The target is beta-galactosidase from Rubinisphaera.

Target sequence, possibly a single domain: MTDSNVHRIRLAGPWEFSGVFEPVFPLHICEEWRRIKLPATWQECSEGESGCAFFRRSFNKPTNLTNETIRLVIPATRCTGEVRLNEEVLGAVTGDEPQQFLIAELQPRNLLTIRLYGRMEDQPAGLSTPVVLELVDHE

Starting nanobody, numbered sequentially along the chain: EVQLQASGGGLVQAGGSLRLSCAASRSLDDFYVMGWYRQAPGKQRELVASILIFDITFYPDSVKGRFAISRDNAENTVYLQMNSLKPEDTAVYYCNTQDFDFRLFWGQGTQVTVSS

Here is the predicted structure of the unmutated complex.
Amino acid sequence: MTDSNVHRIRLAGPWEFSGVFEPVFPLHICEEWRRIKLPATWQECSEGESGCAFFRRSFNKPTNLTNETIRLVIPATRCTGEVRLNEEVLGAVTGDEPQQFLIAELQPRNLLTIRLYGRMEDQPAGLSTPVVLELVDHE
Amino acid sequence: EVQLQASGGGLVQAGGSLRLSCAASRSLDDFYVMGWYRQAPGKQRELVASILIFDITFYPDSVKGRFAISRDNAENTVYLQMNSLKPEDTAVYYCNTQDFDFRLFWGQGTQVTVSS
């Protein structure tokens, strides 16, 4: 008897990043998007400071989809935040554990955005392990 | 585009209170930061309060404990409650917002005058 098959697609490589961190945070309100490679630690993104980090990445809908359940998996960030796909809020980032976000439907080209607030007293990790798209065959 | 309409300024005696309003033409969820700045004659514009996503707020020491920023998403409005006003608070007050593509939008100023 075959079980469900989970295909994992690592959303690696270049993401776009912007952040505002202490001592400029929250006074600095002009930033530009720059490239960053994920996974990356909070230390790497923020140089060890509290603040806001914004990540976004485009990706194409995977080929050969049939009837899979589609979910986004992010690491335990130890941040608070929000995940969006194509301007739709998928859910809040609670940070304590890895999280999964159900995706009802992918478009041919998708924009994924992850917005995090990290406080150094919470020892934020950021996106320190891969962000993954999981395709789960349930039937 | 975004329009911001600031109001609520006026003349008040020292020790008094005023509430400023900044009405936005679109959902406040479109902005990562909303703030109030002030500029007195001959001085540089300075931040007096900001509210970010997740309701994170900031106040410089000069107003901390006297000013409070808040928002009402249903009315697309940001407020600045100013208490225990001092003559040093006299300035033109401006609201601004910044979206997630870091574009800045400024409202017109509203004059606050605190008499001694």

All structures and outcomes here are computed rather than measured, with each design judged at its predicted binding interface.

## Design 1

The starting nanobody, our first reference, receives L52I and I56V in CDR2 and L104S in CDR3. The design ranks about level, so the reference stays. Ile52 keeps the contact with target Phe25 but loses Pro26, while the shorter Val56 still reaches target Tyr117. Ser104 grazes target His28, where leucine had no steady partner. These mutations seem tolerated, although opposing effects could be cancelling.

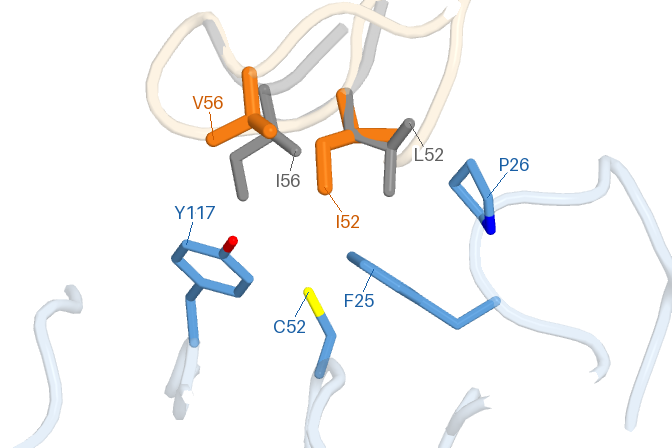
L52I and I56V, with old side chains in gray, new ones in orange, and target Phe25, Pro26 and Tyr117 in blue. The close-ups each come from a single predicted structure, whose polar contacts are dashed; a bond that most other predictions lack is treated as absent in the text.

## Design 2

F102L in CDR3 is predicted to impair binding and is dropped. Phe102 lies against target Ser18, Glu31, Trp33 and Phe54, whereas leucine keeps only Trp33 of these and picks up Cys30 and Glu32. Although CDR1 gains contacts, binder Gln98 loses its hydrogen bond to the backbone of target Ile29. A flat ring probably suits this partly aromatic patch better than a branched chain.

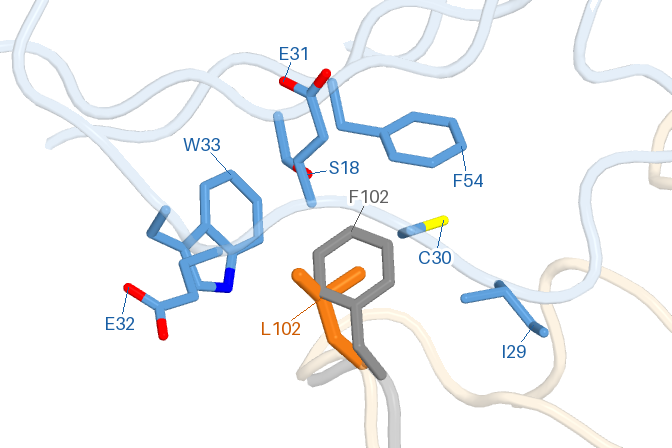
F102L among target Ser18, Cys30, Glu31, Glu32, Trp33 and Phe54.

## Design 3

With D29S in CDR1, the design comes out ahead in the prediction and becomes the reference. Asp29 only brushes target Arg84, and serine is similarly peripheral beside Arg84 and Arg115. Removing a negative charge near arginines is no obvious advantage, so the benefit may be indirect. Binder Tyr32 gains contact with target Val20 and a hydrogen bond to the Leu27 backbone, and binder Asn96 now hydrogen bonds to target His28.

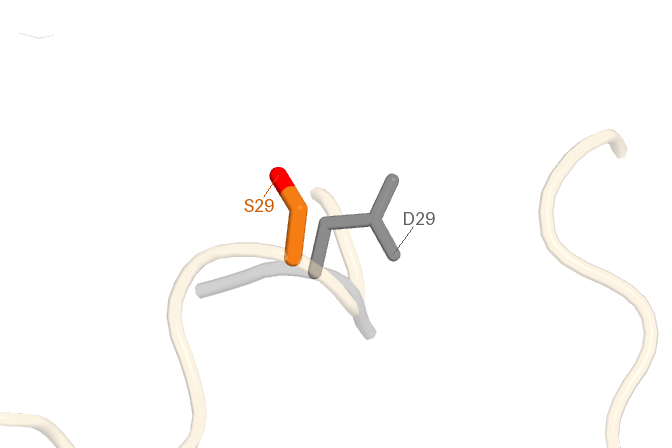
D29S, with no target residue near enough to be drawn.

## Design 4

V33L in CDR1 ranks lower than the reference and is set aside. Valine lightly touches target Pro26 and His28, while the longer leucine rests more fully against His28. Binder Asp101 also gains a hydrogen bond to target Trp33. These contacts do not explain the decline.

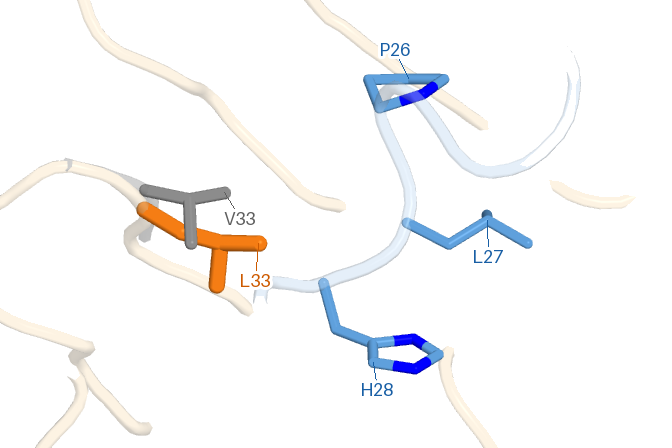
V33L beside target Pro26, Leu27 and His28.

## Design 5

F100Y adds a hydroxyl to a CDR3 ring, and the design comes out far behind in the prediction. Tyrosine sits against target Phe54 and Arg115, as phenylalanine does. Elsewhere, however, binder Tyr32 loses target Ile29 and its bond to the Leu27 backbone, and binder Asn96 loses its bond to target His28. Accommodating the hydroxyl may disturb how the nanobody meets this target loop. Phe100 stays.

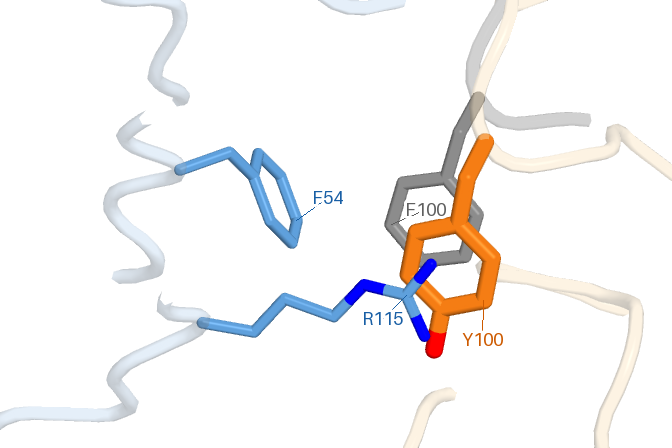
F100Y with target Phe54 and Arg115.

## Design 6

Together, S29V in CDR1 and N96G in CDR3 are predicted to impair binding greatly, and neither is kept. Valine gives up serine's glancing contact with target Arg84 and Arg115, and glycine has no side chain to replace the asparagine's hydrogen bond to target His28. Binder Tyr32 and Gln98 also stop resting on target Ile29, and Tyr32 loses its bond to target Leu27. A looser hold on this loop is a plausible cause, but either mutation could be responsible.

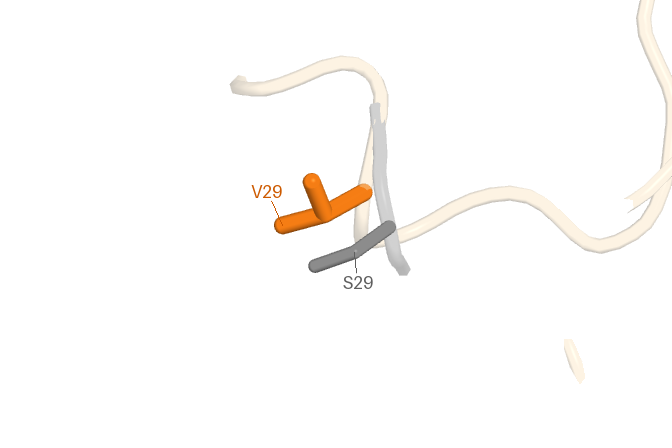
S29V, with no target residue within drawing distance.

## Design 7

The CDR3 pair F100W and L104S ranks far lower, leaving the reference unchanged. In the reference, Phe100 meets target Phe54 and Arg115, and Leu104 leans on target His28. The mutant cannot be placed reliably, so its contacts are unknown. L104S appeared in Design 1 without a net penalty, which casts suspicion on the bulky tryptophan, though the background differs.

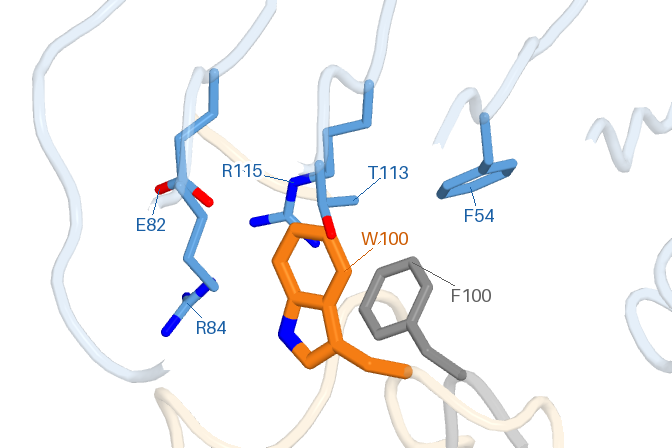
F100W with target Phe54, Glu82, Arg84 and Arg115.

## Design 8

I53F and I56L in CDR2, combined with Q98F in CDR3, come out far behind in the prediction and are discarded. Beforehand, Ile53 contacts target Phe54, Ile56 contacts target Tyr117, and Gln98 lies along target His28 and Ile29, bonding to the latter's backbone. No trustworthy pose emerges afterwards. The new rings may crowd the interface, and a phenylalanine side chain cannot hydrogen bond as glutamine does, but the effects cannot be separated.

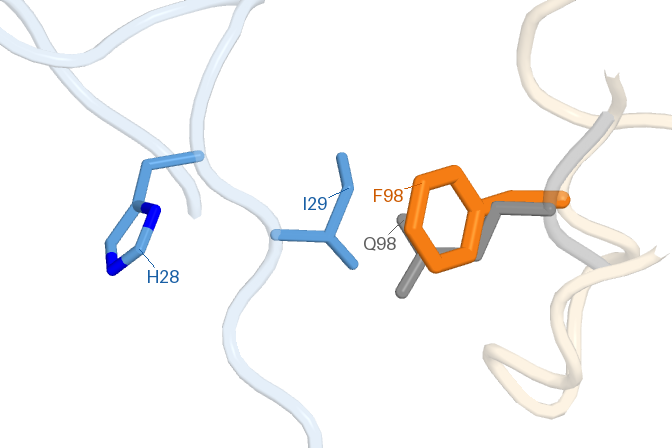
Q98F next to target His28 and Ile29.

## Design 9

With F54L in CDR2 and Q98T in CDR3, the design ranks far lower and is not kept. Binder Phe54 normally spans target Gly81, Glu82, Arg115 and Tyr117, while binder Gln98 holds target His28 and Ile29. The new pose is too uncertain to interpret. Shortening both side chains may weaken separate parts of the interface at once.

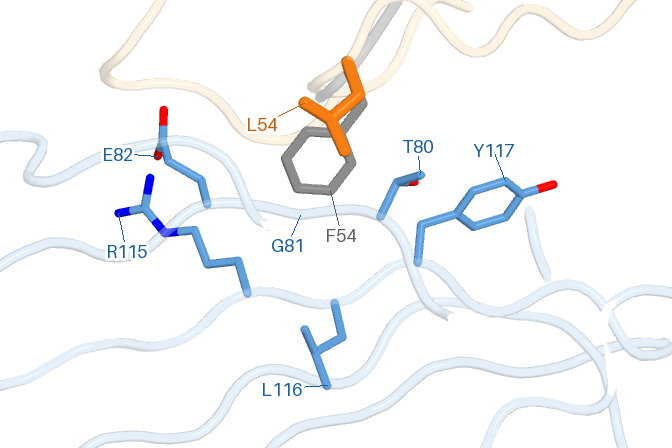
F54L near target Gly81, Glu82, Arg115 and Tyr117.

## Design 10

On its own, L52F in CDR2 is predicted to impair binding severely. Leucine nestles against target Phe25 and Pro26, but phenylalanine meets Val20 instead and the nanobody shifts. Binder Ile56 picks up target Phe25, while binder Tyr32 loses target Ile29 and its bond to Leu27, and binder Tyr37 leaves target His28. Since isoleucine seemed tolerated here, the likely problem is the ring's size and shape. Leu52 stays.

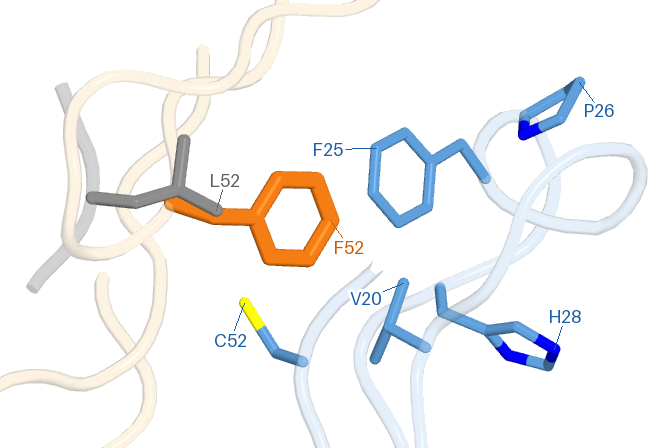
L52F among target Val20, Phe25, Pro26 and Cys52.

## Design 11

F54Y in CDR2 and F100G in CDR3 rank far below the reference, which stands. Tyrosine adds a polar group to the ring that lay by target Gly81 and Tyr117, and glycine removes the ring that covered target Phe54 and Arg115. Lost nonpolar contact and a more flexible CDR3 could both matter, but there is no dependable pose to check this against.

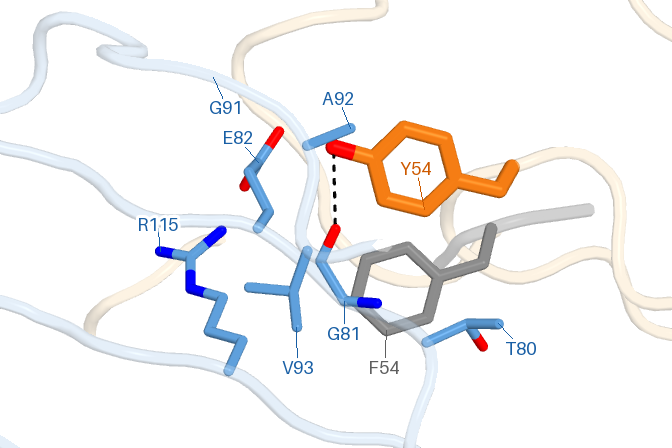
F54Y with target Gly81, Glu82, Ala92 and Arg115.

## Design 12

Pairing Y32S in CDR1 with F100Y in CDR3 puts the design far behind in the prediction, and both are dropped. Tyr32 reaches target Val20, Ile29, Cys52 and Phe54 and bonds to the Leu27 backbone. Serine keeps only target Phe54, adding a bond from its own backbone to Arg115. Tyr100 leaves target Phe54 and Arg115 for Arg84 and a hydrogen bond to Glu82.

The nanobody shifts, with CDR2 giving up contacts at target Phe25, Pro26 and Tyr117. The new polar bonds apparently do not compensate. F100Y is already costly alone, so the share due to Y32S is unclear.

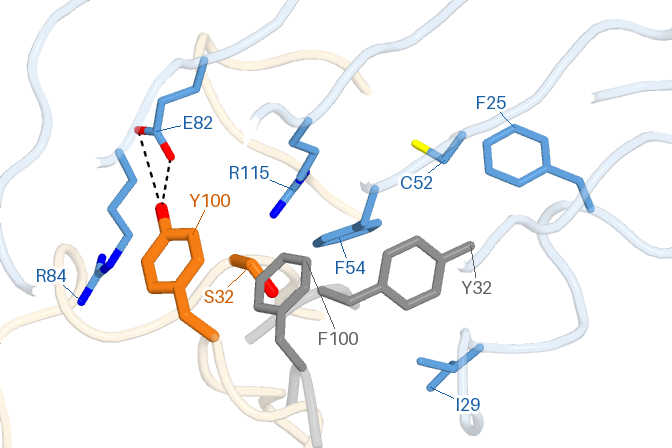
Y32S and F100Y with target Ile29, Cys52, Phe54, Glu82, Arg84 and Arg115.

## Design 13

V33L in CDR1, F58R in CDR2 and Q98R in CDR3 are together predicted to improve binding, and all enter the reference. Leu33 settles against target Phe25 and Ile29, replacing valine's faint contacts. Arg58 keeps target Phe25, loses Pro26 and forms a salt bridge with Glu22. Arg98 stays against target Ile29 but lacks glutamine's hydrogen bond and His28 contact.

Nearby, binder Tyr32 switches its hydrogen bond from the backbone of target Leu27 to that of Cys30, and the binder's Ser29 backbone bonds to target Arg115. No single mutation can take the credit. V33L ranked lower alone, so either its effect depends on its neighbours or the others outweigh it.

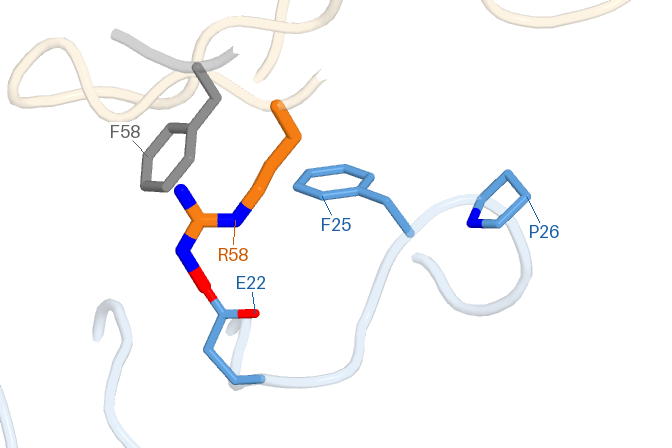
F58R beside target Glu22, Phe25 and Pro26.

## Design 14

I56V and R58A shorten two CDR2 side chains, and the design ranks far higher, becoming the reference. Val56 retains target Tyr117 and adds Pro23. Ala58 gives up the salt bridge to target Glu22, keeps Phe25 and gains Leu27. Binder Ser50 and Leu52 also meet target Leu27, while target Phe25 trades binder Leu33 and Leu52 for framework Leu47.

The smaller side chains probably make room for the target's hydrophobic loop to settle against the nanobody, which appears to be worth more than the salt bridge. Neither mutation is tested alone.

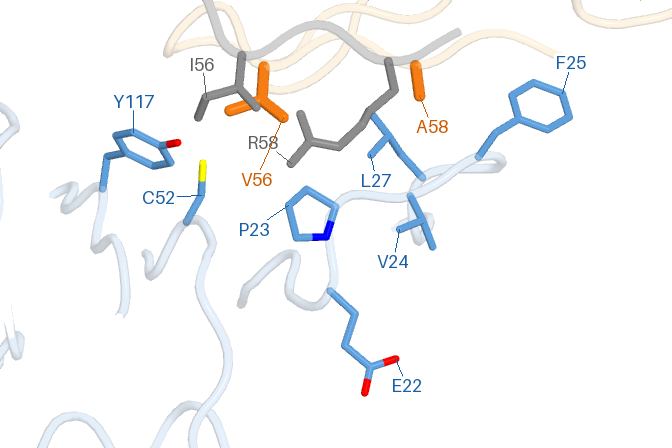
R58A and I56V with target Glu22, Pro23, Phe25, Leu27 and Tyr117.

## Design 15

L52R in CDR2 comes out far behind in the prediction and is not kept. Leucine now sits among target Val20, Leu27 and Cys52. Arginine instead runs along target Phe25 and Pro26, hydrogen bonding to the backbones of Pro26 and His28. CDR1 gains contact with target Ile29, but binder Tyr32 loses target Val20 and binder Leu47 loses target Phe25. A long, charged side chain seems a poor substitute in this nonpolar cluster, even when it finds polar partners.

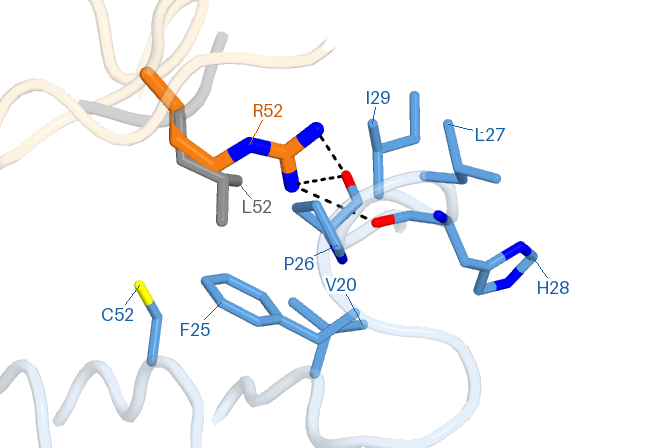
L52R among target Val20, Phe25, Pro26, Leu27, His28 and Cys52.

## What the predictions favor

Design 14 is the best overall, ranking far above the start with a confidently predicted interface. Relative to the starting nanobody, it carries D29S, V33L, I56V, F58A and Q98R.

Final sequence: EVQLQASGGGLVQAGGSLRLSCAASRSLSDFYLMGWYRQAPGKQRELVASILIFDVTAYPDSVKGRFAISRDNAENTVYLQMNSLKPEDTAVYYCNTRDFDFRLFWGQGTQVTVSS

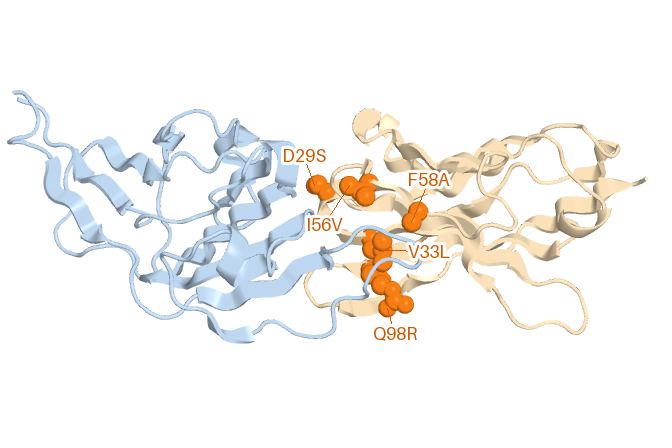
The final complex, with the target in pale blue, the binder in pale orange and side chains that differ from the start as orange spheres.

The predictions favor compact, nonpolar side chains facing the target loop that bears Pro23, Phe25 and Leu27. Binder Leu52, Val56 and Ala58 provide them, supported by Ser50 and framework Leu47 and Pro60.

Aromatic binder residues carry much of the rest. Tyr32 covers target Val20 and Phe54 and bonds to the Cys30 backbone, while binder Phe54 lies over target Gly81 and Arg115 through Tyr117. Phe100 and Phe102 both meet target Trp33, and between them the acidic Asp101 pairs with target Arg56. Single mutations support keeping Leu52, Phe100 and Phe102 and favor serine over aspartate at binder position 29. Evidence for binder Tyr32, Phe54, Val56, Ala58 and Arg98 comes from contacts and combined mutations, that for Leu33 is mixed, and Asp101 is untested.

The predictions disfavor a ring or a long, charged chain at binder position 52, even an added hydroxyl at 100, and loss of the ring at 102. Overall, they favor preserving the hydrophobic fit over adding hydrogen bonds or salt bridges at its expense.